The target is small ribosomal subunit protein bS16, from an unclassified member of candidate division Zixibacteria.

Target sequence: MPVTIRLRRMGANKRAFYRFAVADSRMPRDGRFIEFIGHYHPIYQPAQVELKEDKVFGWLKKGAQMSGTVESIFRNIGLLRKWEALKKGEDVSSLTIAKQLPERARKKRRKAKDKTVAEVKPEAEAKT

Starting nanobody, numbered sequentially along the chain: EVQLVESGGGLVQPGGSLRLSCAASGFSISYFEMSWVRQAPGKGLEWVSYIDQLLDEINYADSVKGRFTISRDNSKNTLYLQMNSLRAEDTASYYCARSFGIGSGPDVWGQGTLVTVSS

This is the structural model for those sequences.
């Protein structure tokens, strides 16, 4: 049975937040899902993530799939690294899962010229 | 270092009860399938029971259903086997084993504790 961990939008329009939900892919979109395993609050800076860690690992052990967004979040907070270590039988006692996404580095203004001074003409500031 | 140490075996009369313990160190039992496996004198290994906390699964061999109860205490990192209504055929060395689960075989074993059921 295909089971997927996905985000489900909750809350009012101004302050939307998400829950991590486990669902059978064949169940109606607005119907029941199997269970809720965490929260995601992207409005905060940095974005906040709360997970029931043991439930997440249980579903992954059963072969649950992840939506692309869920996989990205789980990777960025270190959950997938801990999961792979568990599967290998490695000591995970020092592996903690972050409760917030790392802030992305802002794009620096391009001081173009820093790439190389060999260019004959200075680069106009580049683009994005 | 990963280790499993069983205790609580001994001599008991038929119909009696014993509780076995398996103390784990070097890992958390909450992440693994934890099993009891027994070996009667001169016989092969026989799976008895397992618990997998991540999968919320408990299971028993037919020969022990209704008489044996597997449990764990995460705060003590200890697995238990409560054995009631013991019979002579339950006489064996009892081993605690860890595996990842989902068809994986055990990768860590204890040294065993002897249970003898005799009049």
């Amino acid at each position: 049975m295909p089971v997927t961990i996905r985000l489900r939008r909750m809350g009012a329009n101004k302050r939307a937040f998400y829950r991590f939900a486990v669902a059978d892919s064949r169940m109606p979109r607005d119907g029941r899902f199997i269970e809720f395993i965490g929260h995601y609050h992207p409005i905060y800076q940095p974005a906040q993530v709360e997970l029931k860690e043991d439930k997440v690992f249980g579903w992954l052990k059963k072969g649950a799939q992840m939506s692309g967004t869920v996989e990205s979040i789980f990777r960025n907070i270190g959950l997938l690294r801990k999961w792979e270590a568990l599967k290998k039988g490695e000591d995970v006692s020092s592996l903690t899962i972050a409760k917030q996404l790392p802030e992305r580095a802002r794009k620096k203004r391009r001081k173009a010229k820093d790439k190389t001074v060999a260019e004959v003409k200075p680069e106009a500031e580049a683009k994005t | 270092e990963v280790q499993l140490v069983e205790s609580g075996g001994g001599l008991v009369q038929p119909g009696g009860s014993l509780r076995l313990s398996c103390a784990a160190s070097g890992f958390s039992i909450s992440y693994f399938e934890m099993s009891w496996v027994r070996q009667a004198p001169g016989k092969g290994l026989e799976w008895v029971s397992y618990i997998d906390q991540l999968l919320d699964e408990i299971n028993y061999a037919d020969s022990v259903k209704g008489r044996f109860t597997i449990s764990r205490d995460n705060s003590k990192n200890t697995l238990y086997l409560q054995m009631n209504s013991l019979r002579a055929e339950d006489t064996a060395s009892y081993y605690c084993a860890r595996s990842f689960g989902i068809g994986s075989g055990p990768d860590v074993w204890g040294q065993g504790t002897l249970v003898t059921v005799s009049s």

Every structure and binding outcome described here is computed, not measured.

What does S30→H do in the binder's CDR1, where serine has no steady contact with the target?

Prediction: The mutation is computed to be favorable, and this candidate becomes the template, the design on which further mutations are made. H30 hydrogen-bonds to target D54 and packs against it, probably because histidine reaches farther than serine. Binder Y31 also gains a backbone hydrogen bond to target K61, and binder L55 now touches target G58.

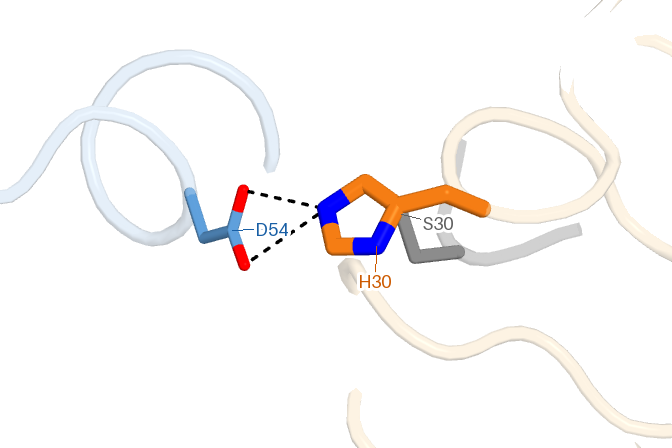
S30→H beside target D54, with the old side chain gray, the new one orange and target residues blue. Here and below, any dashes link polar atoms that lie close in one sampled model; some don't hold up in repeat predictions, and the text doesn't count them.

Binder D52, in CDR2, forms a salt bridge with target K61. How does D52→S fare?

Prediction: It is computed to be strongly unfavorable, with no reliable binding pose, so D52 stays. Serine is short and neutral, which suggests that the lysine needs a negatively charged partner here.

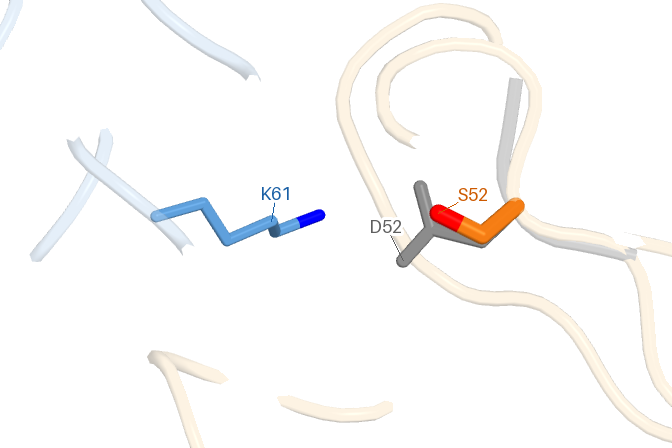
D52→S near target K61, overlaid on the template's pose.

What about F27→I/H30→W/L54→V? Binder F27 grazes target G89, H30 hydrogen-bonds to target D54, and binder L54 lies against target D54 and F57.

Prediction: The combination is computed to be highly unfavorable, and no dependable complex emerges. Tryptophan may be too bulky to keep histidine's bond, or valine too short, but the effects cannot be separated. The template is unchanged.

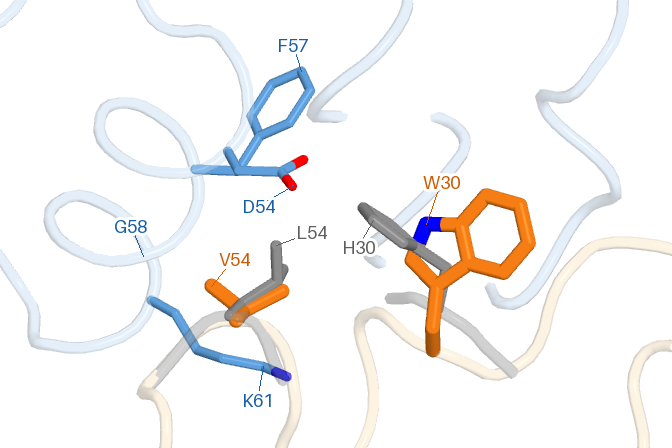
L54→V and H30→W overlaid on the template's pose, with target D54, F57, G58 and K61.

In CDR2, binder L55 rests against target G58, K61 and K62. Does L55→T make a difference?

Prediction: The computed effect is about neutral, and the template keeps leucine. Threonine touches the same residues, so this spot appears not to require a large hydrophobic side chain.

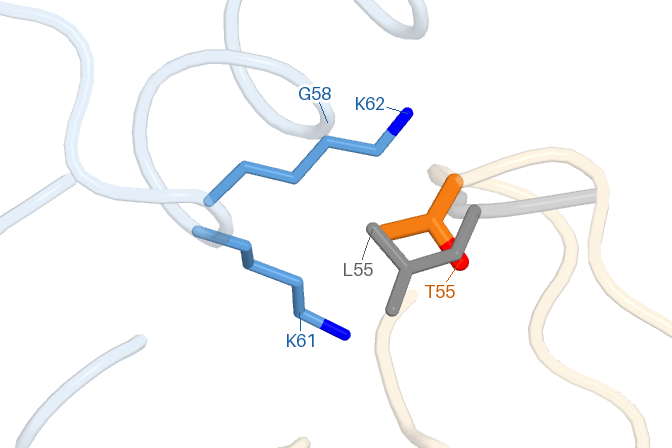
L55→T with target G58, K61 and K62.

How does the binder respond to F32→Y/E33→L/I102→V? Its F32 packs against target G89, while E33 and CDR3's I102 only brush target K61.

Prediction: Together these are computed to be favorable, and all three enter the template. Y32 keeps the G89 contact and adds a hydrogen bond to the backbone of target L86. L33 remains marginal, and V102 has no steady contact. The tyrosine hydroxyl is a plausible source of the gain, though it is not tested alone.

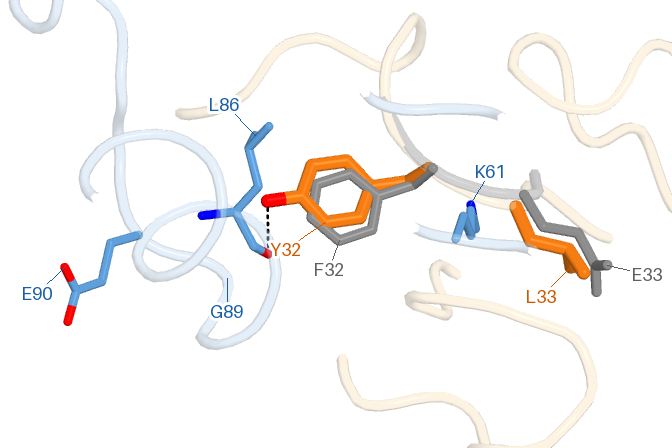
F32→Y and E33→L with target K61, L86, G89 and E90.

Binder Y32 now bonds to the backbone of target L86 and leans on G89. What follows from Y32→R?

Prediction: A large unfavorable change is computed, and tyrosine stays. R32 still touches target G89 and bonds to its backbone instead, while binder L54 picks up target F57. Even so, a flexible, positive side chain may be a poor substitute for a ring on this lysine-rich surface.

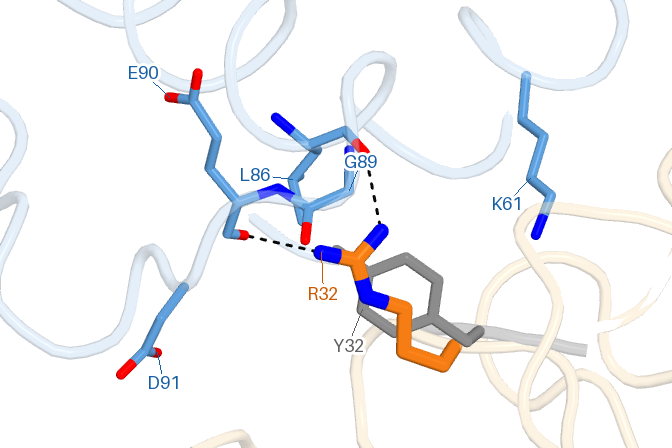
Y32→R with target K61, L86, G89, E90 and D91.

What happens with Y32→L/R98→V/F100→W? Besides Y32's contacts with target L86 and G89, this involves CDR3: R98 skims target G89, and F100 packs against target K61, W83, L86 and K87 while its backbone bonds to K61.

Prediction: This candidate is computed to be very unfavorable, lacks a credible pose and is dropped. Leucine cannot supply tyrosine's hydroxyl, and tryptophan may crowd the space F100 fills, but no single mutation can be blamed.

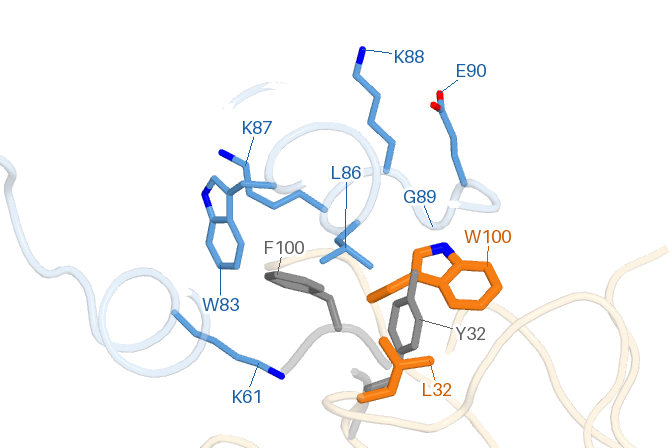
F100→W and Y32→L overlaid on the template's pose, with target K61, W83 and L86 through E90.

Binder Y31 lies against target F57, L86 and V92, R98 is just within reach of G89, and F100 sits among K61, W83, L86 and K87. How does Y31→D/R98→Y/F100→V turn out?

Prediction: Computed to be strongly unfavorable, it yields no trustworthy pose and is set aside. Removing both rings probably strips away much of the nonpolar packing, and aspartate would put a charge against a hydrophobic patch.

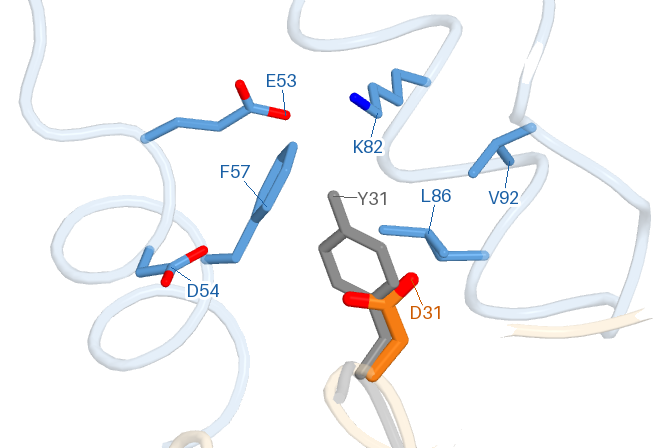
Y31→D overlaid on the template's pose, with target E53, D54, F57, K82, L86 and V92.

What is the effect of L54→I/G101→H, given that binder L54 packs against target D54 and binder G101 lightly touches target K61?

Prediction: The pair is computed to be highly unfavorable, with no settled pose, and the template stands. Isoleucine's branching near the backbone or histidine's ring might fit poorly, but the contacts do not show which.

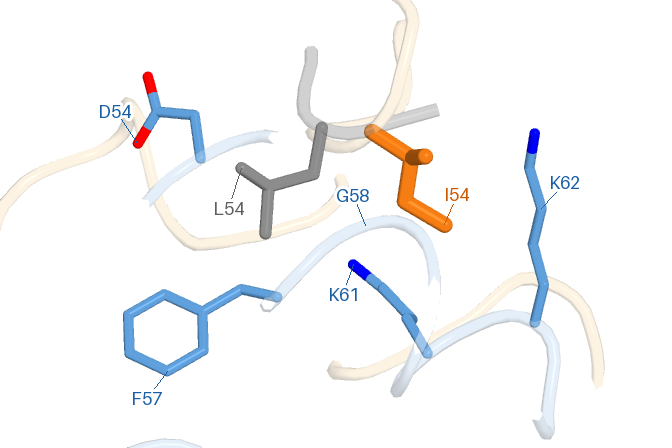
L54→I overlaid on the template's pose, with target D54, F57, G58, K61 and K62.

Binder G26, in CDR1, makes only a glancing contact with target D91. What does G26→D bring?

Prediction: The result is computed to be very unfavorable, and the pose becomes uncertain, so glycine stays. So faint a contact explains little. The loop may need glycine's flexibility, or the two aspartates may repel each other.

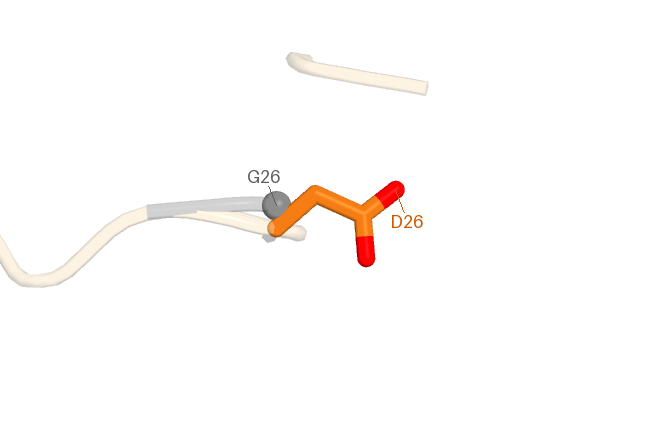
G26→D overlaid on the template's pose, with no target residue near enough to draw.

How does F100→L perform alone, at the binder position that touches target K61, W83, L86 and K87?

Prediction: It is computed to be strongly unfavorable and is not kept. L100 holds its packing and backbone bond with K61 but loses the other three residues. The pose shifts, separating binder Y32 from target G89 and binder L55 from K61. The flat ring seems to span this site in a way leucine cannot.

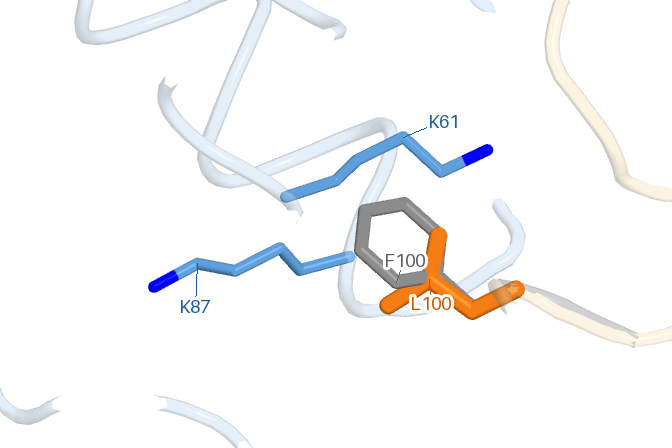
F100→L with target K61 and K87, the old binder overlaid on the new pose.

And what of F100→Y, which adds a hydroxyl to that same ring against target K61, W83, L86 and K87?

Prediction: This too is computed to be highly unfavorable, leaving no convincing pose, and phenylalanine remains. Being aromatic is apparently not enough: the hydroxyl may lack room or a bonding partner.

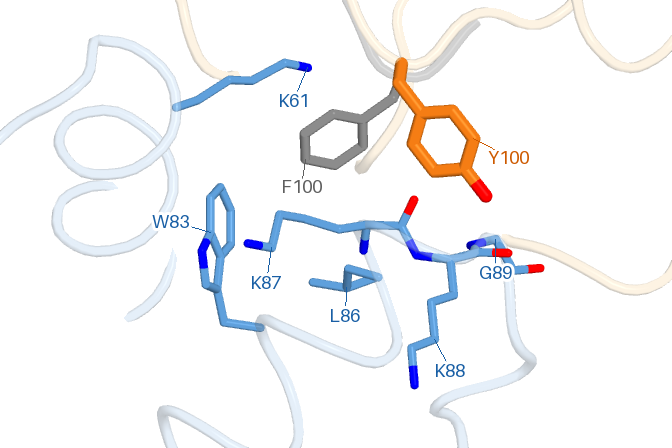
F100→Y overlaid on the template's pose, with target K61, W83 and L86 through G89.

Where does Y32→F/L54→T/F100→V lead? Binder Y32 bonds to target L86, binder L54 touches target D54, and F100 spans target K61, W83, L86 and K87.

Prediction: The set is computed to be unfavorable, though less severely, and the template holds. F32 loses the L86 bond, and V100 packs only against K87 while keeping the backbone bond to K61. Binder T54 adds a contact with target F57 and a hydrogen bond to K61, binder Y31 reaches target K82, and binder R98 bonds to the backbone of target G89. These gains may partly offset the losses.

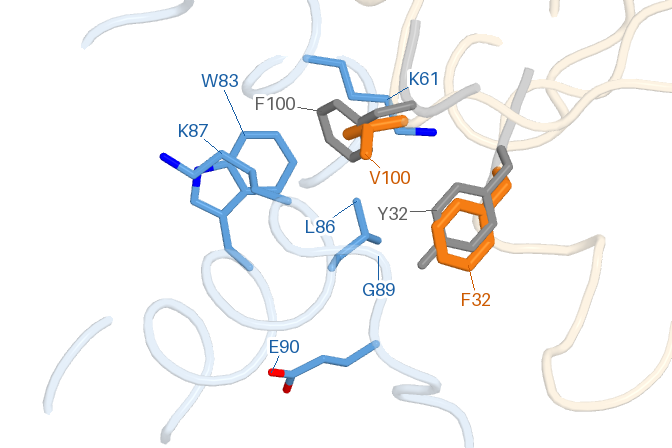
F100→V and Y32→F with target K61, W83, L86, K87, G89 and E90.

Binder L55 still lies against target G58, K61 and K62. What does L55→T do now that the template carries Y32, L33 and V102?

Prediction: Here it is computed to be favorable, and T55 joins the template. Its own partners are unchanged, but binder Y31 gains packing with target K82, Y32 with L86, and binder L54 with K61. The smaller residue may let its neighbors settle closer, a benefit that seems to depend on the surrounding sequence.

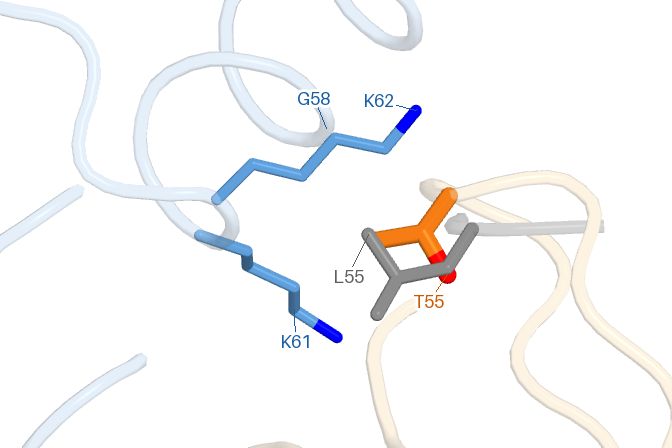
L55→T with target G58, K61 and K62.

What if T55→S removes a methyl group from the binder residue touching target G58, K61 and K62?

Prediction: The computed effect is strongly unfavorable, with no reliable pose, so threonine stays. Leucine and threonine both offer nonpolar surface to the lysines' carbon chains, and serine probably offers too little.

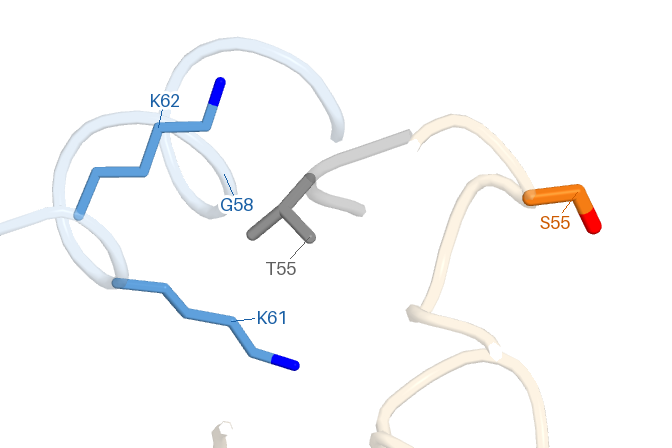
T55→S overlaid on the template's pose, with target G58, K61 and K62.

Neither G101 nor G105, in the binder's CDR3, has a steady target contact in this template. How does G101→L/G105→P fare?

Prediction: The pair is computed to be favorable, and both mutations are carried forward. L101 packs against target K61, P105 stays out of steady contact, and binder Y31 loses touch with target V92. Added packing, a stiffer loop or both could account for the gain.

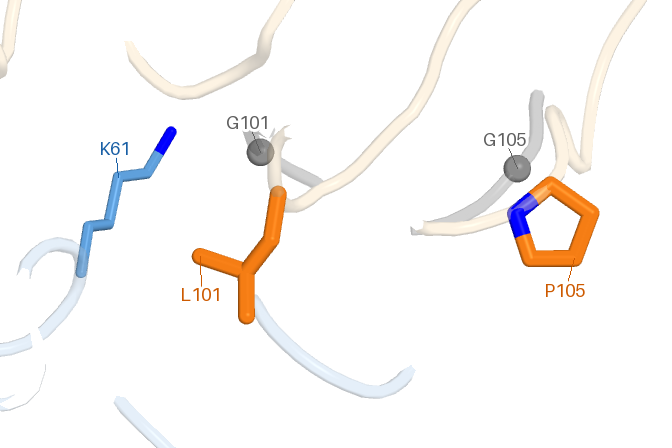
G101→L and G105→P with target K61.

This last candidate is the best overall, computed to be far more favorable than the start, with a confidently modelled interface. It carries S30→H/F32→Y/E33→L/L55→T/G101→L/I102→V/G105→P.

Final sequence: EVQLVESGGGLVQPGGSLRLSCAASGFSIHYYLMSWVRQAPGKGLEWVSYIDQLTDEINYADSVKGRFTISRDNSKNTLYLQMNSLRAEDTASYYCARSFLVGSPPDVWGQGTLVTVSS

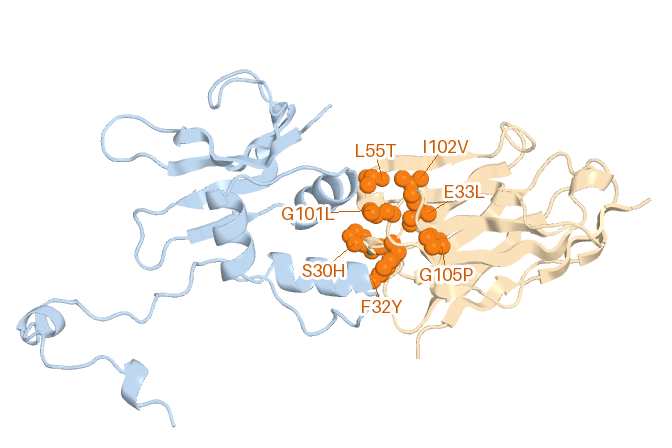
The final complex, with the target pale blue, the binder pale orange and side chains that differ from the start as orange spheres.

The predictions favor a binder that surrounds target K61, pairing its charge with binder D52, bonding to it through the backbones of Y31 and F100, and packing against it with L54, T55 and L101. They favor phenylalanine at binder position 100, against target W83, L86 and K87. In CDR1, the preferred side chains are histidine at 30 to bond with target D54, tyrosine at 31 to cover target F57 and L86 and bond with K82, and tyrosine at 32 to reach the backbone of L86.

The predictions argue against neutralizing binder D52, replacing F100 even with leucine or tyrosine, putting arginine at 32 or aspartate at 26, and trimming position 55 to serine.